Nanobody variants against an Actinomycetes polyketide cyclase

Target, polyketide cyclase: MTDGRRLAHSGFTLTRDYPAPAEHVRIVSTYDMWLDGTHLSTSVTSYGLVPLDRGTRLVHTEHGVFLDQFWADGPNRETGSRGNLELLAAHLLT

Starting nanobody (both chains numbered sequentially, without an antibody scheme): QVQLQESGGGLVQAGGSLRLSCTTSGFIFMPSLVSWFRQAPGEEREFVGAILFFGGITDYADSVEGRFTISRDNAKNTFYLQMNSLKTEDTAVYYCARQDGGHVTFRSLTPPAVWGQGTQVTVSS

The predicted pose of the binder on its target:
């Protein structure tokens, strides 16, 4: 098989604790990414807010399938998601 | 409240280098693309380059390929435009933009998109 027919799975879990209280919240979704009309990936993702004794734990879990020439992009997705998690955490602290 | 802040513009001699920064704040649920555009006096805004927000895949306009590089700080939501071998025709206001969504086209932006205020780059001969 050529590299243009590859498929790879990539998954990660990211956590952050912060001092503000929050409700017990869960968001579950799926999404696709397309680049210039070509299917790049499909992912299942969740965000959860879990109350702690002092503060809140934010948990982000994602699993993706990366297609063809994009098969190796999973680690980049995790890096970008880590940055996005910082924006989410900052939003929740306000 | 997504906010974009460009910095790093200024006056530079032809042949020189300059690095622009774009720092994003505020939450976008699924940001997908960070782009640089520029606008010279009397001209329409033109594409410079872009990088996937969640990945490292980039694209560049032909006029800047090999001279400009887009990168990001892995620890922050900060994106850079490194401009080398600058020419007087690179003089423009440079804008960064961020958009979200699952369908990405590098050379154009579709809603929703957030734009910065712009930073002036002036290249003197």
């Amino acid at each position: 098989m050529t590299d243009g027919r590859r498929l790879a799975h990539s998954g990660f879990t990211l956590t952050r604790d912060y001092p503000a209280p929050a409700e017990h919240v869960r968001i579950v979704s799926t999404y696709d990414m397309w680049l210039d009309g070509t299917h790049l990936s499909t992912s299942v993702t969740s965000y959860g807010l879990v109350p702690l004794d002092r503060g809140t734990r934010l948990v982000h879990t994602e699993h993706g399938v990366f297609l063809d020439q994009f098969w190796a992009d999973g680690p980049n997705r995790e890096t970008g998601s880590r940055g996005n998690l910082e924006l989410l955490a900052a939003h929740l602290l306000t | 409240q997504v906010q974009l802040q460009e910095s790093g513009g200024g006056l530079v001699q032809a042949g020189g280098s300059l690095r622009l920064s774009c720092t994003t704040s505020g939450f976008i649920f699924m940001p997908s693309l960070v782009s640089w555009f520029r606008q010279a006096p009397g001209e329409e805004r033109e594409f410079v380059g872009a990088i996937l927000f969640f990945g490292g895949i980039t694209d560049y306009a032909d006029s800047v390929e090999g001279r400009f590089t887009i990168s990001r700080d892995n620890a922050k939501n900060t994106f850079y435009l490194q401009m080398n071998s600058l020419k007087t025709e690179d003089t423009a206001v440079y804008y960064c933009a961020r958009q979200d969504g699952g369908h990405v086209t590098f050379r154009s932006l579709t809603p929703p998109a957030v734009w910065g205020q712009g930073t002036q780059v002036t290249v003197s001969s």

All structures and binding outcomes were predicted from modeled complexes, and none was measured.

Mutant 1. The takeaway for H103R was that predicted binding held steady. His103, in the binder's CDR3, lay against target Trp34, and arginine did the same. Both side chains have a flat group that can rest on an indole ring, which may explain the tie. The starting design remained the parent.

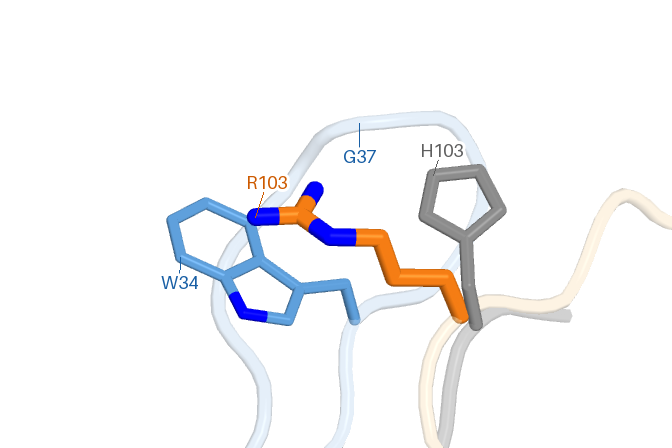
H103R near target Trp34 and Gly37, with the old side chain gray, the new one orange and target residues blue. These views use one predicted model apiece and draw its polar contacts as dashes; a bond that most other predictions lack is treated as absent in the text.

Mutant 2. F27I+G102F+T105K was annotated as neutral for predicted affinity. In CDR1, Ile27 met target His91, whereas Phe27 had met Asn84 and Leu88. In CDR3, Phe102 kept the backbone hydrogen bond to target Trp34 and added contact with Tyr31, while Lys105, like threonine, only grazed target Asp36. Gains and losses may have canceled, and nothing was carried forward.

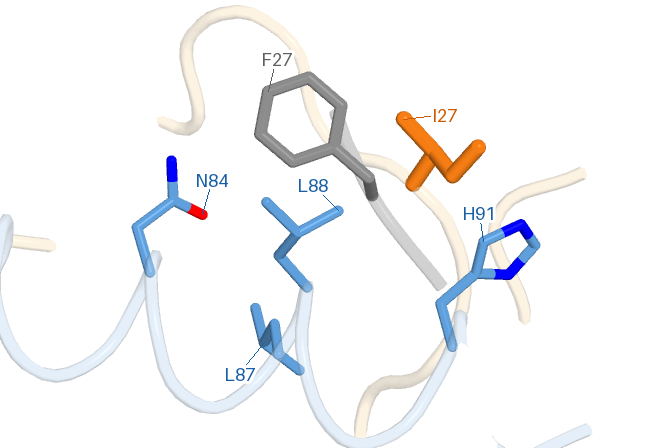
F27I beside target Asn84, Leu87, Leu88 and His91.

Mutant 3. When F29Y was applied to the binder, predicted binding stayed flat. This CDR1 ring left target Tyr47 to lie against target Ile27, and the tyrosine formed a hydrogen bond to target Ser29. One arrangement seemed as useful as the other, and the parent kept Phe29.

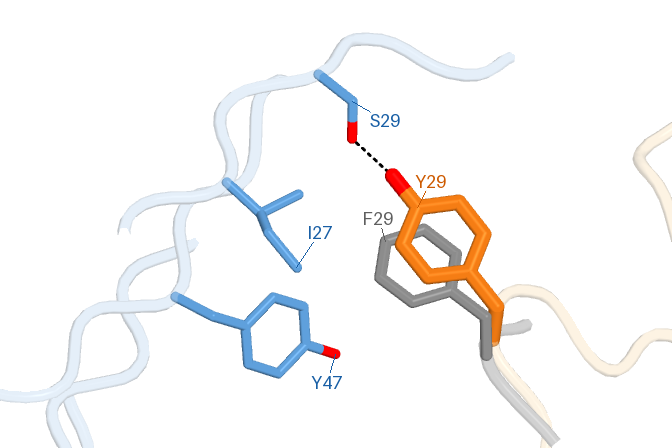
F29Y with target Ile27, Ser29 and Tyr47.

Mutant 4. Variant F53W+I57V matched the parent in computed affinity. In CDR2, Phe53 had only brushed target Gly80, and the larger tryptophan reached Leu87. Binder Val57 preserved isoleucine's contact with target Phe70. The new hydrophobic contact brought no net benefit in this pairing, so neither substitution was kept.

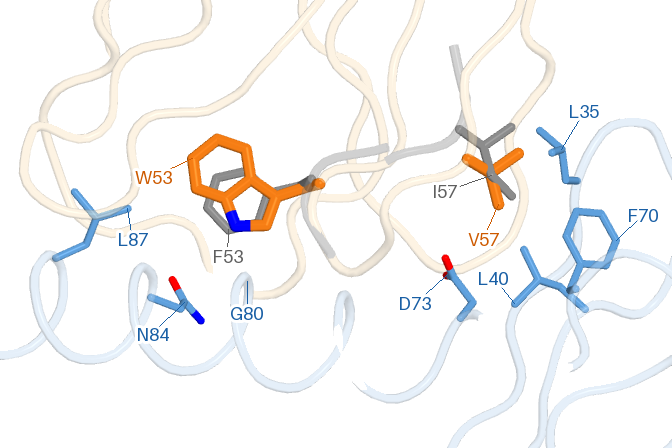
F53W+I57V among target Leu35, Leu40, Phe70, Asp73, Gly80, Asn84 and Leu87.

Mutant 5. In terms of predicted binding, F54G made the binder superior to the parent. Phe54 in CDR2 had rested on target Arg77 and Gly80, with a backbone hydrogen bond to Arg77, whereas glycine merely skimmed that helix. However, binder Pro31 gained contacts with target Tyr31, Met33 and Arg77. Removing the ring probably let CDR1 settle closer, outweighing the local loss. This mutant became the parent.

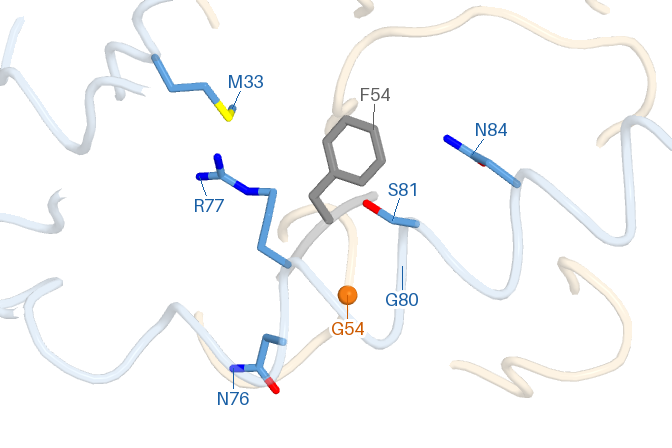
F54G near target Met33, Asn76, Arg77, Gly80, Ser81 and Asn84.

Mutant 6. With F29W+G55R+F106M, the binder was predicted to bind far less tightly. In the parent, Phe29 touched target Tyr47, the Gly55 backbone bonded to target Asn76, and Phe106 engaged target Leu35 and Asp36. The mutant, altered in every CDR, could not be placed reliably on the target, so its contacts offered no explanation. The set was dropped.

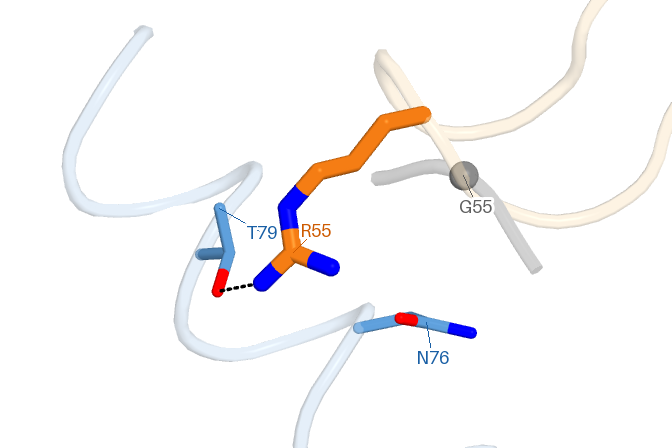
G55R near target Asn76 and Thr79.

Mutant 7. For F53S, the takeaway was no real change in expected binding. In the current parent, Phe53 covered target Arg77, Gly80, Ser81 and Asn84, while serine hardly reached Gly80. The ring's broad contact with the helix apparently contributed little on balance. The parent was unchanged.

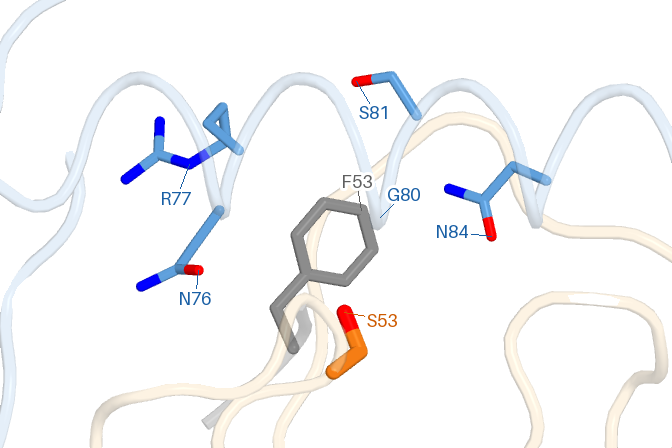
F53S facing target Asn76, Arg77, Gly80, Ser81 and Asn84.

Mutant 8. The annotation for I57L was a predicted gain in affinity. Both side chains at this CDR2 position lay against target Phe70 and Asp73, so the contacts did not explain the difference. Leucine branches farther from the backbone and may have fitted the aromatic ring more comfortably. Leu57 was carried forward.

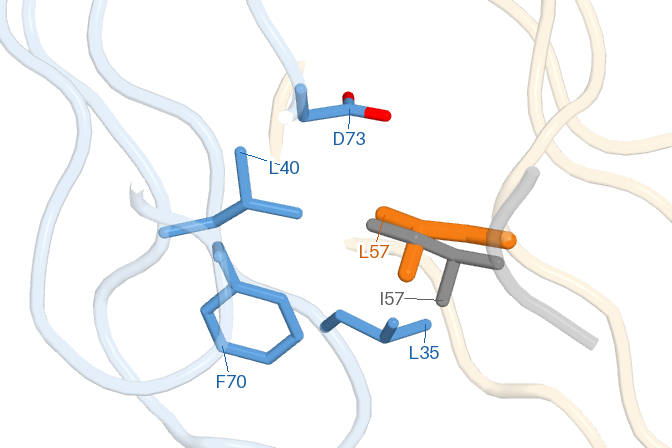
I57L beside target Leu35, Leu40, Phe70 and Asp73.

Mutant 9. Once T105S was applied, computed binding went up. Thr105 in CDR3 had made only glancing contact with target Leu35 and Asp36, but serine formed a hydrogen bond to Asp36. Without the methyl group, the hydroxyl may have turned more freely toward the aspartate. Binder Phe27 lost its packing against target Leu87, as did Phe106 against target Asp36. Ser105 was kept.

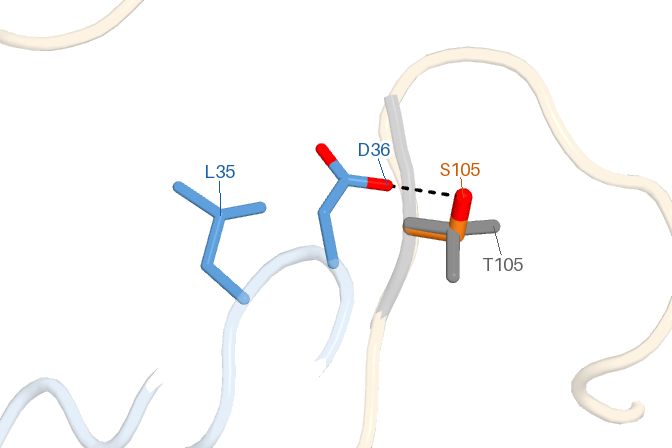
T105S next to target Leu35 and Asp36.

Mutant 10. Variant F53T was level with the parent in predicted affinity. Threonine gave up the ring's contacts with target Arg77, Gly80, Ser81 and Asn84 and just brushed Asn76. As with serine, a small hydroxyl side chain was tolerated here. The substitution was not adopted.

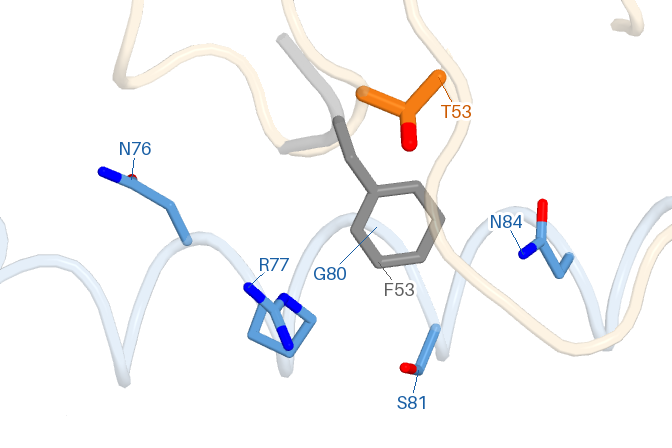
F53T facing target Asn76, Arg77, Gly80, Ser81 and Asn84.

Mutant 11. As for modeled binding, L52Y+F53N left the binder far inferior to the parent. Leu52 in CDR2 had scarcely touched the target, while tyrosine pressed against target Met33 and Leu40 and hydrogen-bonded to Arg77. Binder Asn53 lost the ring's helix contacts. Because that loss had been tolerated before, crowding by Tyr52 was a plausible cause, though neither substitution was tested alone. Both were discarded.

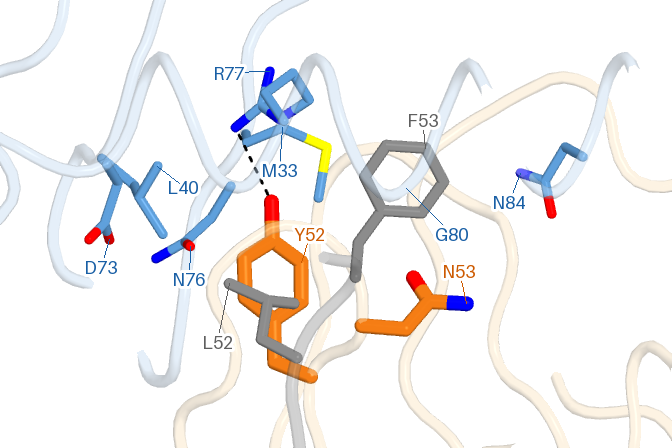
L52Y+F53N among target Met33, Leu40, Asp73, Asn76, Arg77, Gly80 and Asn84.

Mutant 12. With F53V+H103R+V104L, the modeled binder appeared to hold the target much less tightly. The backbone of binder Val104 had paired with those of target Trp34 and Asp36. Leu104 paired with Asp32 and Trp34 instead, its side chain moved from target Leu35 to Met33, and the binder as a whole shifted. Arg103 stayed on target Trp34, Val53 grazed target Asn84, and framework Asn77 lost target Leu87. The slipped strand pairing was a likely cause, although V104L was not isolated. The parent stood.

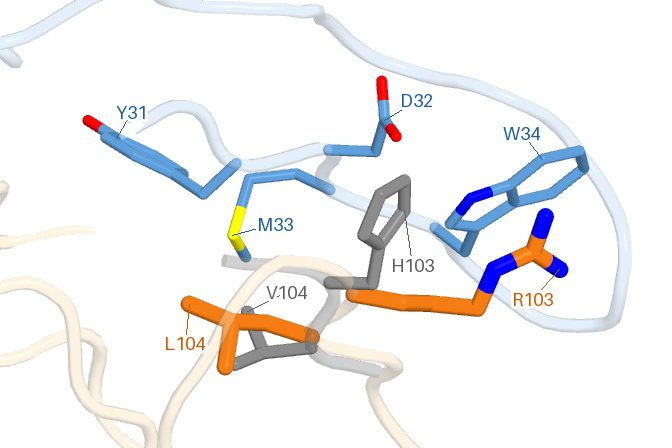
V104L and H103R near target Tyr31, Asp32, Met33 and Trp34, with the old binder overlaid on the new pose.

Mutant 13. The takeaway for I28T+F53S was that predicted binding improved. Ile28 in CDR1 had hardly met target Asn84, but now the backbones of binder Thr28 and Met30 both hydrogen-bonded to it. Ser53 withdrew from the helix, possibly freeing the asparagine for CDR1. F53S alone had been neutral in an earlier parent, which pointed to Thr28 or to the combination. Both were carried forward.

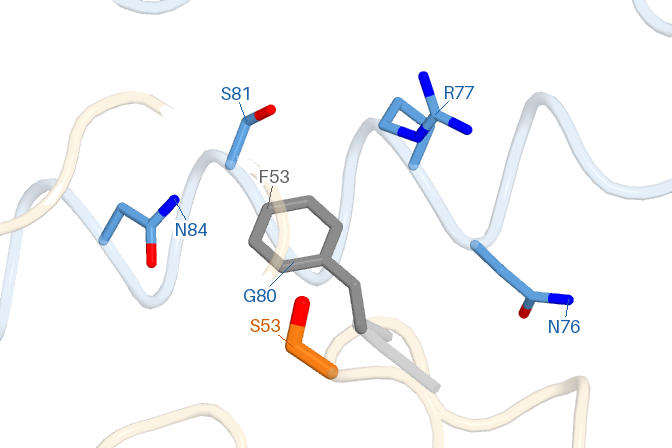
F53S with target Asn76, Arg77, Gly80, Ser81 and Asn84.

Mutant 14. F27Y+S32Y+G102R was annotated as enhancing computed affinity. Binder Tyr27 retained contact with target Leu87, Leu88 and His91 but not Asn84. In the same loop, Tyr32 reached target Leu87, where serine had made no stable contact. Arg102 kept the backbone bond to target Trp34 and also lay against that residue. The added coverage probably helped, but no single substitution could be credited. All three entered the parent.

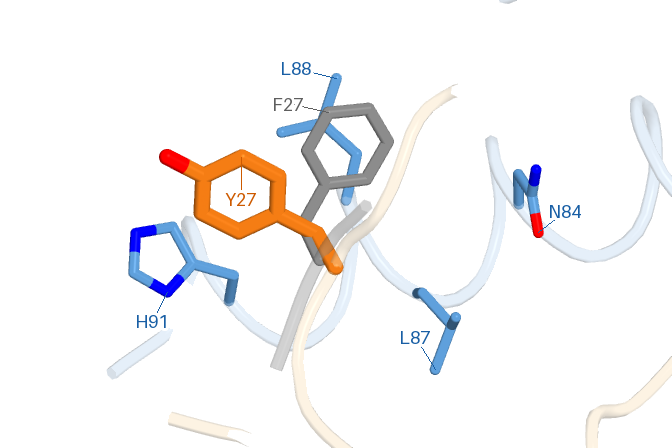
F27Y beside target Asn84, Leu87, Leu88 and His91.

Mutant 15. When T28I+H103R was applied, expected binding went down. Ile28 preserved the backbone bond to target Asn84, so that bond did not require threonine. Arg103 still met target Trp34, but binder Arg102 no longer packed there. H103R had been harmless beside Gly102, so adjacent arginines may have competed for the ring, though a cost from Ile28 remained possible. Neither was kept.

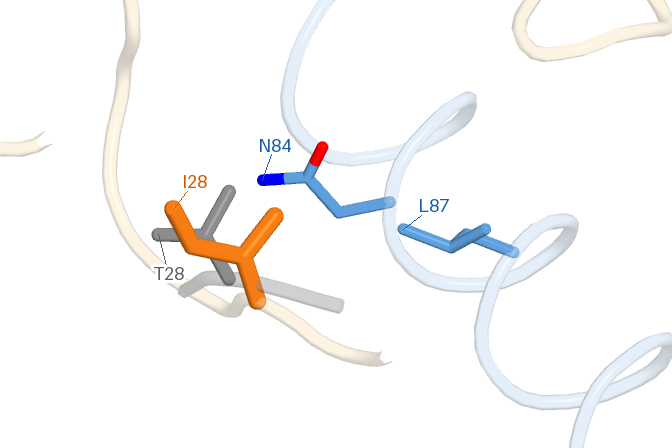
T28I near target Asn84 and Leu87.

Mutant 16. Variant Y27R+P31V+Y32S fell far below the parent in predicted affinity. Arg27 only grazed target His91, and Ser32 no longer reached target Leu87. Binder Val31 traded proline's contacts with target Tyr31, Met33 and Arg77 for a backbone bond to Asn84. The neighboring binder residues Thr28, Phe29 and Met30 also lost contacts. Removing these rings together seemingly unseated much of CDR1, and the mutant was set aside.

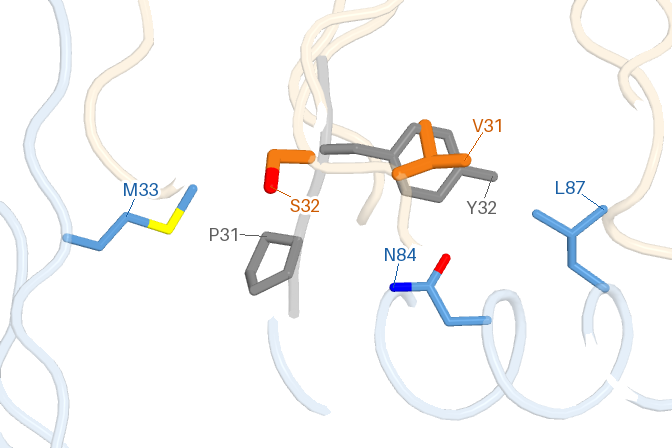
P31V and Y32S near target Met33, Asn84 and Leu87, with the old binder overlaid on the new pose.

Mutant 17. In terms of computed binding, Y27F put the binder on par with the parent. Phenylalanine stayed on target Leu87 and Leu88, exchanging His91 for Asn84, and the backbone of binder Phe29 gained bonds to target Tyr47 and Asn84. The hydroxyl thus looked dispensable, suggesting that mutant 14 owed more to Tyr32, Arg102 or both. The parent retained Tyr27.

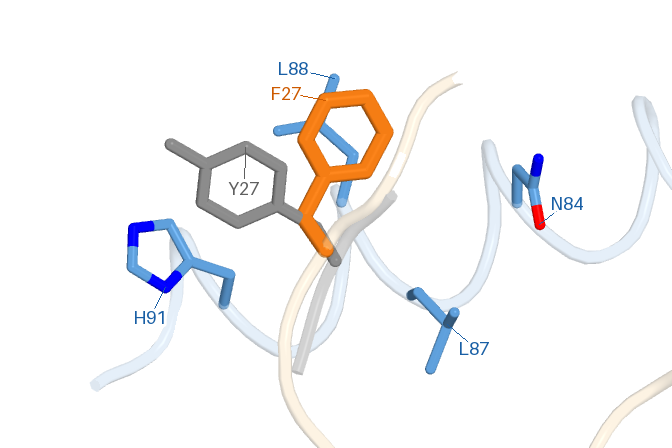
Y27F beside target Asn84, Leu87, Leu88 and His91.

Mutant 18. With S105I, the binder was predicted to bind much more weakly. Isoleucine lay against target Trp34 and Asp36 but could not supply serine's hydrogen bond, and binder Arg102 lost its packing on Trp34. Threonine and lysine had been comparable at position 105 without that bond, so part of the penalty may have come from pressing a nonpolar group against the aspartate. Ser105 stayed.

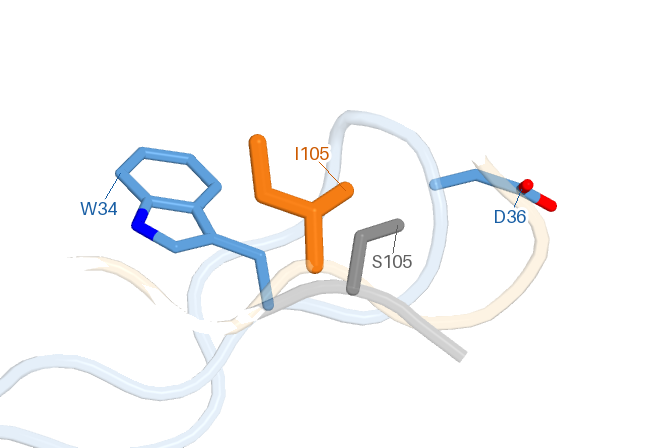
S105I near target Trp34 and Asp36, with the old binder overlaid on the new pose.

Mutant 19. For M30F+R102P, the takeaway was that modeled binding held steady. Binder Phe30 kept target Tyr31 and the backbone bond to Asn84 but lost Met33, which binder Val104 picked up. Pro102 gave up arginine's packing on target Trp34 yet retained the backbone bond, presumably through its carbonyl, since proline has no amide hydrogen. Neither substitution was adopted.

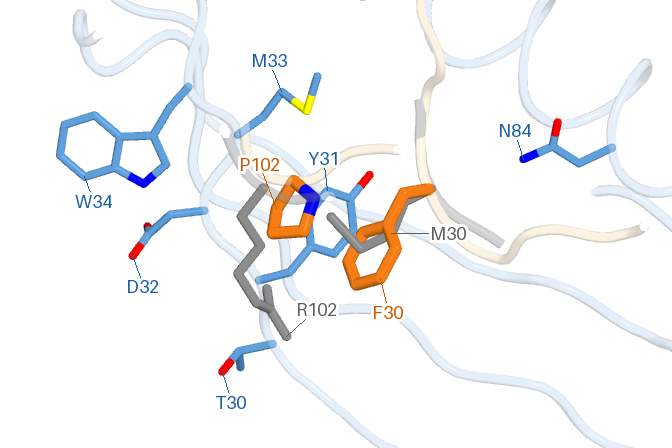
M30F+R102P with target Thr30, Tyr31, Asp32, Met33, Trp34 and Asn84.

The best design overall was mutant 14, which carried F27Y+I28T+S32Y+F53S+F54G+I57L+G102R+T105S relative to the start. It was predicted to bind far better than the starting nanobody, and its interface was modeled with confidence.

Final sequence: QVQLQESGGGLVQAGGSLRLSCTTSGYTFMPYLVSWFRQAPGEEREFVGAILSGGGLTDYADSVEGRFTISRDNAKNTFYLQMNSLKTEDTAVYYCARQDGRHVSFRSLTPPAVWGQGTQVTVSS

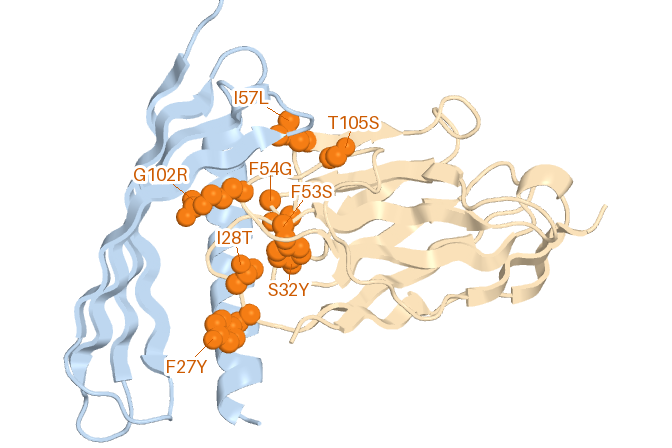
The whole final complex, with the target pale blue, the binder pale orange and side chains that differ from the start as orange spheres.

The predictions favored a binder that engaged both the target's strand around Trp34 and its helix around Asn84. In CDR3, the backbones at 102 and 104 paired with target Trp34 and Asp36, while Val104 and Phe106 covered target Leu35. Position 102 accepted varied side chains, but 105 did best with a small hydrogen-bonding serine.

In CDR1, the models favored aromatic rings at 27 and 32 against the helix's leucines, an aromatic at 29, and methionine or phenylalanine at 30. Binder Pro31 sat against target Tyr31, Met33 and Arg77, and the backbone at binder Thr28 and Met30 bonded to target Asn84. Framework Asn77 also held the helix. In CDR2, glycine at 54 and leucine at 57 were preferred, and a small polar residue sufficed at 53.

The predictions argued against a bulky ring at 54 and a branched nonpolar residue at 105. On evidence from combined substitutions only, they also disfavored stripping the rings from CDR1 and the sets containing Tyr52, Arg55, Leu104, or Arg103 beside Arg102. Extra contacts alone did not assure better predicted binding, which seemed to depend more on keeping CDR1 seated and CDR3 in register.